Biochemist: The target is the phage XkdN-like protein from Sporosarcina.

Target sequence: MTEEKKTNEELLAVEGDVLRGLLGLYEDNQEDTTTIEIARKGKVYITFDIRGLSEKQYNDLQDMATKFKNAKNLGGVKVAEETNVTKFRSLLIYHATVEEDRKRIWNDREAWKALNVLNGPDLIDKILKAGEKSAIIDKIDELSGYGMESSDLIKNLSEQEAN

Starting minibinder: NKISRDDWRILQFFREEANKLLLEVADKNGGKNIKKLQKLAKNIGEAKTVEEIEEYMREIEKLQ

A model of the two together, with the target as the first chain:
Amino acid sequence: MTEEKKTNEELLAVEGDVLRGLLGLYEDNQEDTTTIEIARKGKVYITFDIRGLSEKQYNDLQDMATKFKNAKNLGGVKVAEETNVTKFRSLLIYHATVEEDRKRIWNDREAWKALNVLNGPDLIDKILKAGEKSAIIDKIDELSGYGMESSDLIKNLSEQEAN
Amino acid sequence: NKISRDDWRILQFFREEANKLLLEVADKNGGKNIKKLQKLAKNIGEAKTVEEIEEYMREIEKLQ
């Protein structure tokens, strides 16, 4: 008990360290980017930077690609009926692309006109091969923290396995 | 065991299958168990694992 008492200065220092840590994490989220090159047969066609997405962003983008049904027999509860995976994958790439590159490449209005598309996500689907989309999304997932060793999450699972 | 890109695709597939079952059972119940089924709809929408969704599907099946 007595080891956990702290002076006012120690408590203030801990609070300052927490804020610095939180702001540092937010700043790292913005600066933690990876450069993507779309190359085919040794020729680089486009280059752009991506960053990770938050859980809220993943959920919002999935919702945008999801058809919902209002269930009248459940008092109008909205349930997910079908997700357009092609649209969702293109939305992930579009929104993970840093804004300046998104404007320059995915929002190129001459490209939209030439390829008969009306938005950046549709342009992405029109020009990228499925495997290229998958490779980019793998990097987006990595930057978003997916694929990390789940050692911290597994600590409790290891205890459960010992049961 | 890493959380992978494929896991969210599998999760969404199961969510959609669970919702299909939920709607079918709700139609057959004709308004019965509506509070239970509404809670299951919410839980399916918020589920983070396939195991959670499978459990909710089993609960739905008990109401058939």

Structural biologist: All structures here are computed, so every effect on binding is a prediction, not a measurement.

Biochemist: What do Leu23Lys and Leu37Ile do together in the binder?

Structural biologist: Leu23, in helix 1, rests against the target's Ala71 and Val79, and Leu37, in helix 2, against its Leu74. Predicted binding is weaker, and no reliable pose emerges. A charge may suit this nonpolar patch poorly, but either substitution could be responsible.

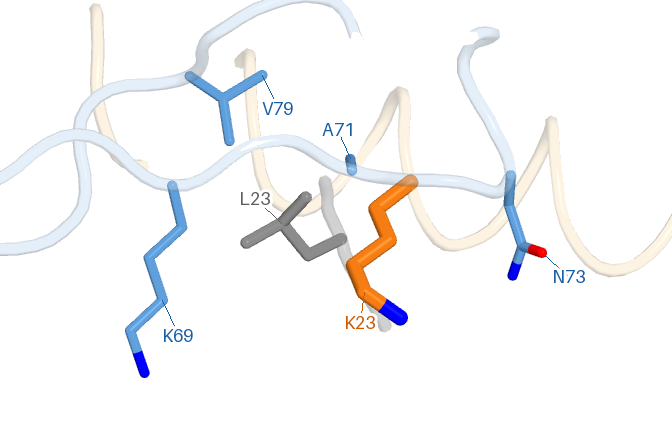
Leu23Lys near target Ala71 and Val79, with the old side chain gray, the new one orange and target residues blue. In every panel, a dashed line is a polar contact in that particular model; the text goes by what most predictions agree on, which may be fewer bonds.

Biochemist: What about Arg5Tyr, early in helix 1?

Structural biologist: Arg5 forms a salt bridge with target Asp141. Computed binding goes down. The tyrosine cannot be placed with confidence, but losing the charge pair is a plausible cost in this parent sequence.

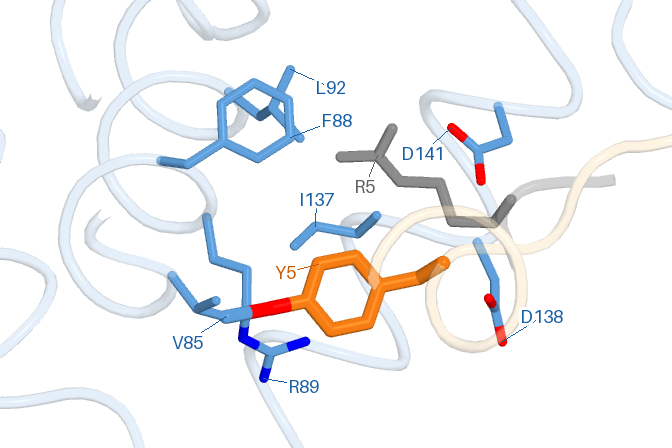
Arg5Tyr near target Phe88, Arg89 and Asp141.

Biochemist: And Arg5Phe, replacing the same partner of target Asp141?

Structural biologist: That is also expected to hurt, and the binding geometry is uncertain. Here an aromatic ring alone seems not to make up for the salt bridge.

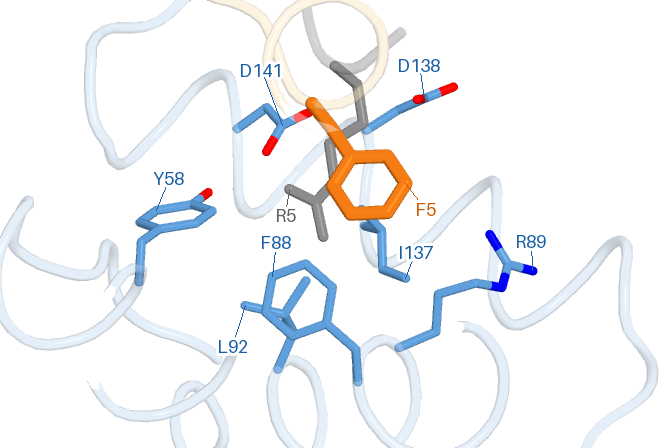
Arg5Phe near target Tyr58, Phe88 and Asp141.

Biochemist: How does Arg5Asn with Arg9Asp fare?

Structural biologist: Arg5 pairs with target Asp141, while Arg9, a turn along the helix, lies near the like charge of target Arg89. The modelled interface deteriorates, with no dependable pose. Any relief of repulsion may be outweighed by the missing salt bridge, though the two effects cannot be separated.

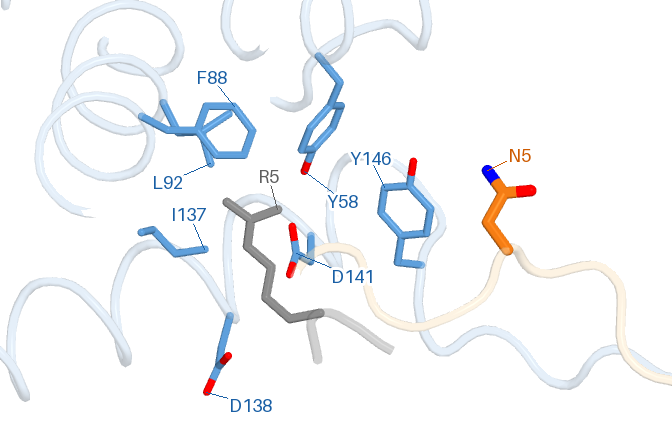
Arg5Asn laid onto the parent's pose, near target Asp138 and Asp141.

Biochemist: What does Glu16Tyr do, midway along helix 1?

Structural biologist: Glu16 lies against target Glu81 and Glu82 and hydrogen-bonds to both the backbone and side chain of target Thr83. The modelled interaction gets weaker. The new contacts are uncertain, but the ring may be too bulky to fit there. The starting design remains the parent sequence.

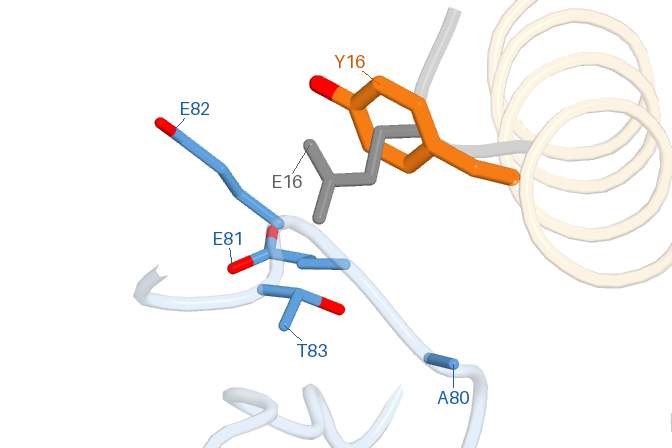
Glu16Tyr near target Glu81, Glu82 and Thr83.

Biochemist: What happens with Asn1Ser at the binder's tip?

Structural biologist: Asn1 hydrogen-bonds through its backbone to target Ser150. Predicted binding is about the same. Serine adds hydrogen bonding to that residue, perhaps worth little in a terminal loop where water competes. The parent sequence stays.

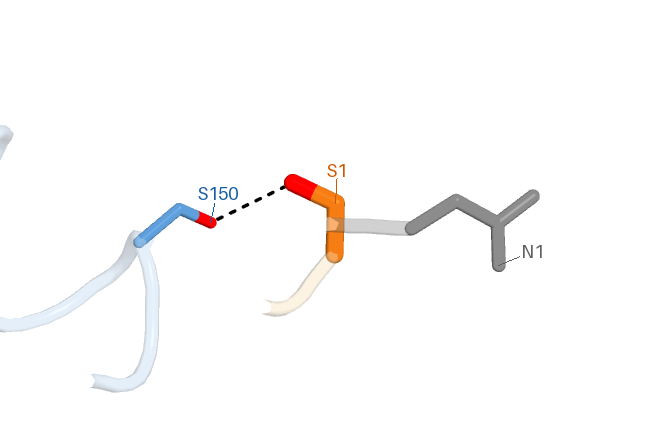
Asn1Ser near target Ser150, with the old binder laid onto the new pose.

Biochemist: And the candidate carrying Arg9Tyr and Glu54Leu?

Structural biologist: Arg9 sits close to target Arg89, while Glu54, in helix 3, has no lasting contact with the target. Computed binding hardly moves, so neither is kept. Tyr9 leans on target Val85 and hydrogen-bonds to Arg89, binder Arg5 gains contact with target Tyr58, and Leu54 stays off the interface. Replacing repulsion with a hydrogen bond looks favorable, so the contacts do not explain the result.

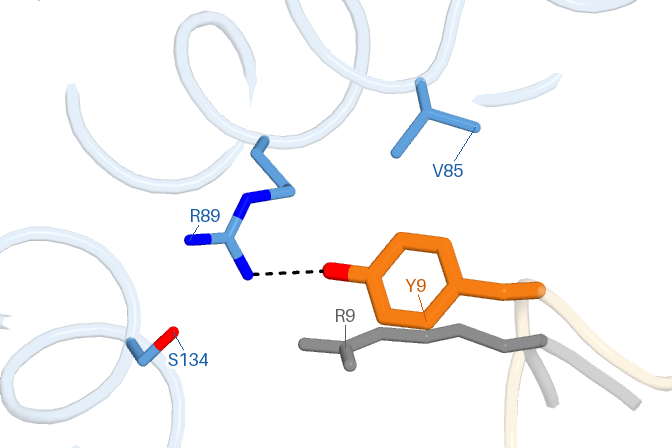
Arg9Tyr near target Val85 and Arg89.

Biochemist: What does Asn1His do?

Structural biologist: Asn1 offers just that backbone hydrogen bond to target Ser150. The substitution is expected neither to help nor to hurt, and it is set aside. The pose is unreliable, but together with the serine result this suggests the first side chain matters little.

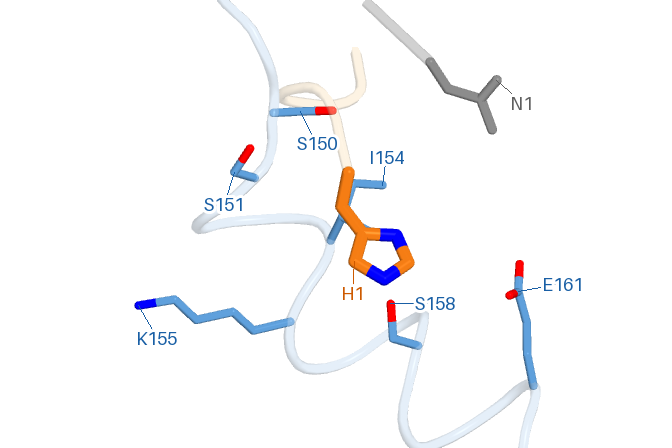
Asn1His laid onto the parent's pose, near target Ser150, Ser151 and Ile154.

Biochemist: How about Asp6Lys with Glu16Ile?

Structural biologist: Asp6, in helix 1, has no regular partner on the target, and Glu16 hydrogen-bonds to target Thr83 beside Glu81 and Glu82. The modelled interface improves, and this candidate becomes the parent sequence. Ile16 gives up those hydrogen bonds and lies along target Ala80, Glu81 and Glu82. Binder Arg9 gains a salt bridge to target Asp141, and binder Gln12 a hydrogen bond to target Thr66. Binder Leu23 trades contact with target Val79 for a backbone hydrogen bond to Asn73, while binder Ile3 loses its backbone bond to target Gly147. Isoleucine may fit this strand better than tyrosine while removing a negative charge beside two glutamates, though Lys6 could contribute too.

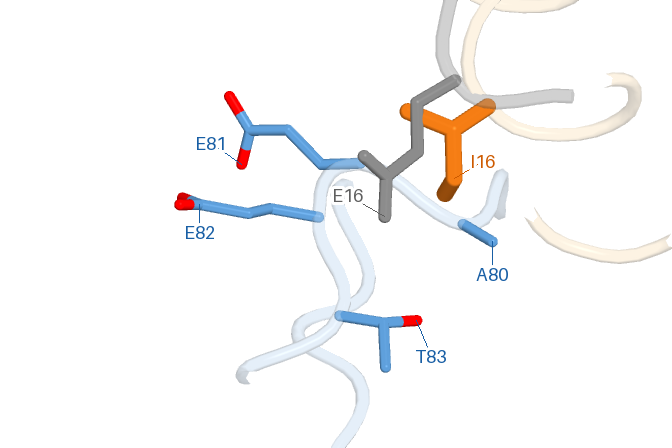
Glu16Ile near target Ala80, Glu81, Glu82 and Thr83.

Biochemist: What comes of Leu37Phe in helix 2?

Structural biologist: Leu37 now only grazes target Leu74. The modelled interaction is essentially unchanged, so leucine stays. The ring does settle against Leu74, but binder Leu23 loses its hydrogen bond to target Asn73, and the two changes may cancel.

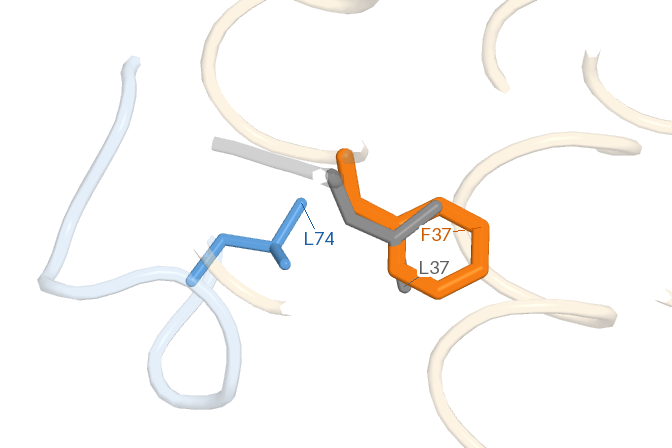
Leu37Phe near target Leu74.

Biochemist: And Leu22His together with Ala26Ile?

Structural biologist: Leu22 and Ala26, a turn apart in helix 1, both touch target Leu74. Predicted binding is far weaker, with no trustworthy pose. A polar histidine may be a poor neighbor for that leucine, or isoleucine may crowd a space that suits alanine.

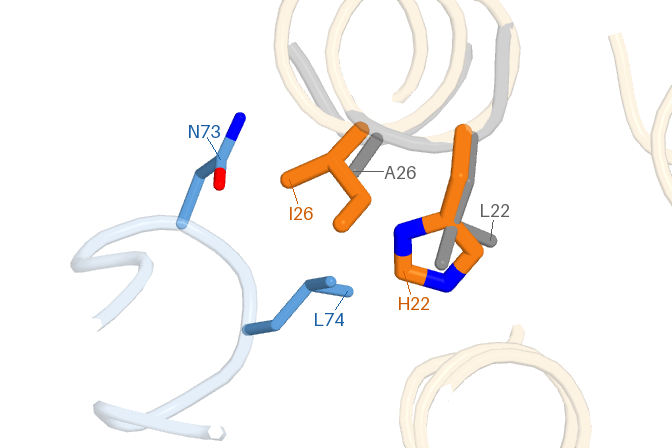
Leu22His and Ala26Ile laid onto the parent's pose, near target Asn73 and Leu74.

Biochemist: What about Arg5Tyr paired with Trp8Met?

Structural biologist: In the current parent sequence, Arg5 no longer holds a steady target contact, and Trp8, also in helix 1, rests against target Tyr58, Phe88 and Tyr146. Computed binding goes up sharply, and both substitutions are carried forward. Tyr5 nestles among target Phe88, Arg89, Leu92 and Ile137, its backbone hydrogen-bonding to Asp141. Met8 reaches target Tyr58, Asn59, Gln62 and Phe88. Binder Ser4 now meets target Tyr146, and binder Arg9 exchanges its salt bridge for contact with target Val85.

Arg5Tyr alone is unfavorable in the starting design, so context matters. Flexible methionine may leave room for the ring, or arginine may be cheaper to replace once its salt bridge is gone. Neither substitution can take sole credit.

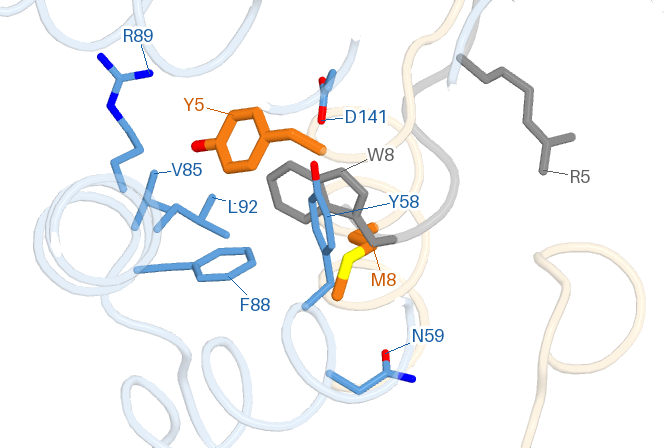
Arg5Tyr and Trp8Met near target Tyr58, Phe88, Arg89 and Leu92.

Biochemist: How does the candidate with Ile16Tyr and Asn19Ile do?

Structural biologist: Ile16 covers target Ala80 through Glu82, and Asn19, a turn further on, touches target Val79 and hydrogen-bonds to the backbone of Ala80. The modelled interface deteriorates badly, and the binder cannot be placed reliably. Tyrosine may again be too large, and isoleucine's side chain cannot replace asparagine's hydrogen bond. Either could be at fault.

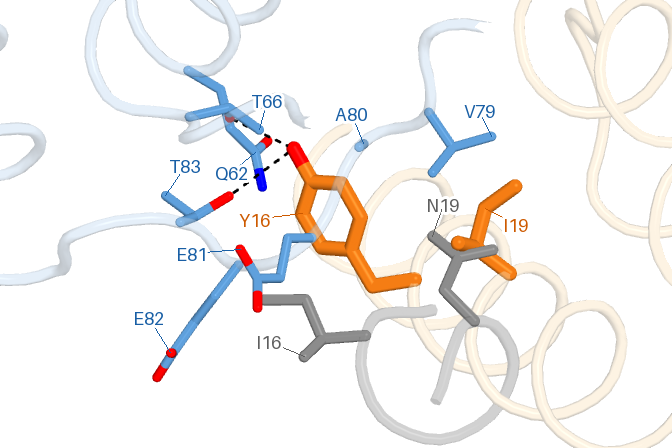
Ile16Tyr and Asn19Ile near target Val79, Ala80, Glu81 and Glu82.

Biochemist: What does Tyr5Phe do?

Structural biologist: Tyr5 sits among target Phe88, Arg89, Leu92 and Ile137. Removing its hydroxyl is expected to hurt, so tyrosine stays. Phe5 lies elsewhere, against target Leu53, Tyr58, Asp141, Ser144 and Tyr146, and binder Met8 loses touch with target Asn59, Gln62 and Phe88. The hydroxyl may favor the parent's arrangement, although it has no evident hydrogen bond to the target.

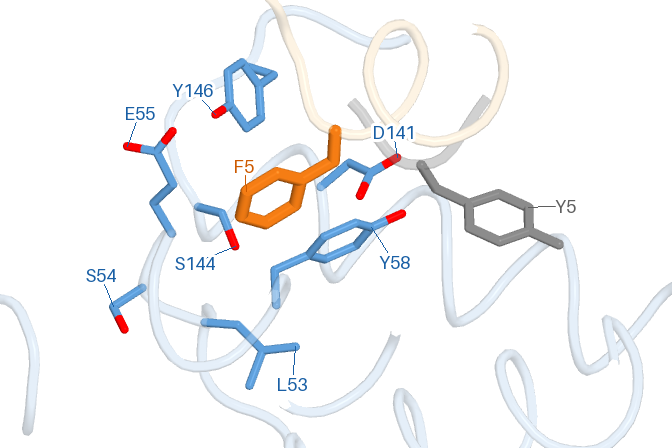
Tyr5Phe near target Leu53, Tyr58, Asp141 and Tyr146.

Biochemist: And Ser4Asn with Glu59Gln?

Structural biologist: Ser4, at the start of helix 1, touches and hydrogen-bonds to target Tyr146, while Glu59, in helix 3, makes no consistent contact. Predicted binding holds about level, and the parent sequence is retained. Asn4 still touches Tyr146 without the hydrogen bond, and Gln59 remains off the interface, so that bond may add little.

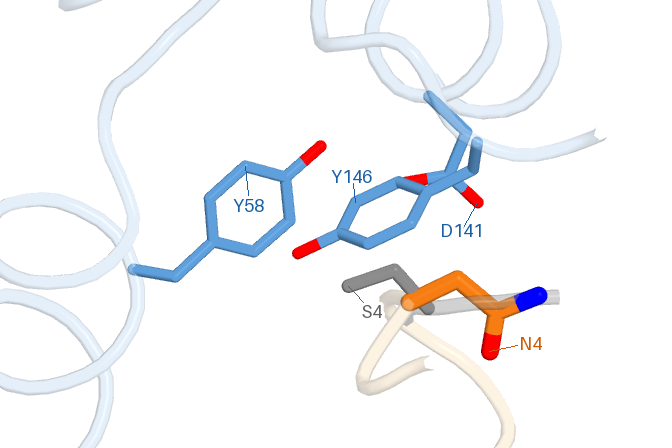
Ser4Asn near target Tyr58, Asp141 and Tyr146.

Biochemist: What happens with Arg9Val?

Structural biologist: Arg9 now rests on target Val85. The modelled interaction gets stronger, and valine is kept. Val9 contacts target Phe88, and the backbone of binder Met8 gains a hydrogen bond to target Gln62 as binder Gln12 loses one. With the salt bridge already gone, a compact nonpolar side chain probably suits this aromatic neighbor better than a long, charged one.

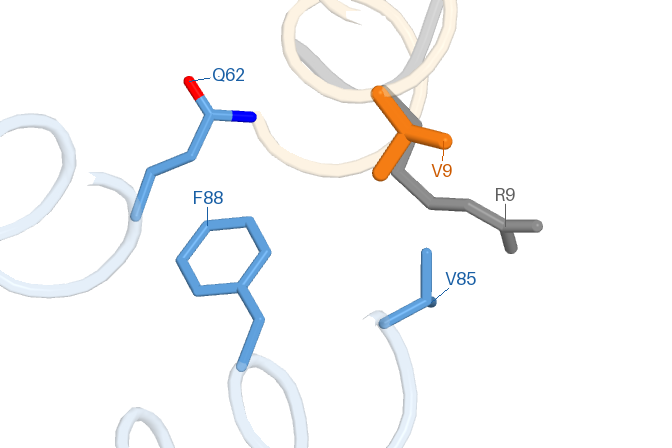
Arg9Val near target Gln62, Val85 and Phe88.

Biochemist: Which candidate is best overall?

Structural biologist: The one carrying Arg5Tyr, Asp6Lys, Trp8Met, Arg9Val and Glu16Ile. Its predicted binding is far stronger than the starting design's, and its interface is modelled with confidence.

Final minibinder: NKISYKDMVILQFFRIEANKLLLEVADKNGGKNIKKLQKLAKNIGEAKTVEEIEEYMREIEKLQ

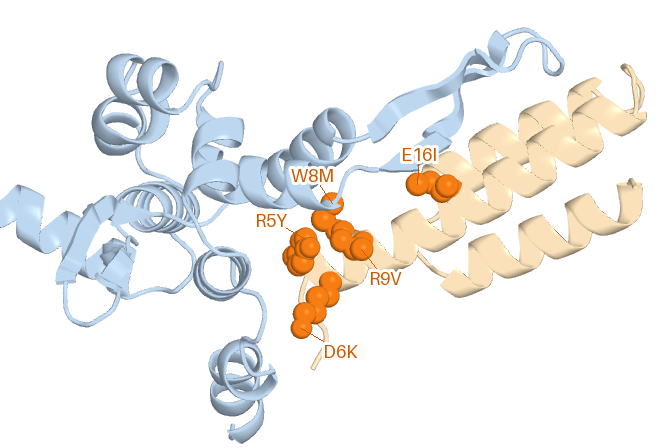
The whole final complex, with the target pale blue, the binder pale orange and side chains that differ from the start as orange spheres.

Biochemist: So what does this target want from a binder?

Structural biologist: The predictions favor a largely nonpolar face early in helix 1, gathered around target Phe88: tyrosine at binder position 5 together with methionine at 8, and valine at 9. Further along, they favor isoleucine at 16 against the target's strand, though that arrives only alongside Lys6. It is flanked by hydrogen bonds from binder Gln12 to target Thr66 and Thr83, and from binder Asn19 to the backbone of target Ala80. Binder Leu22, Ala26, Ile34, Leu37 and Gln38 then enclose target Leu74 in a mostly nonpolar cradle.

The predictions disfavor phenylalanine at 5 and tyrosine at 16. Paired substitutions also caution against adding polarity or bulk at 22, 23 and 26, or giving up Asn19. The changes tried at positions 1 and 4 and in helix 3 bring no apparent predicted gain.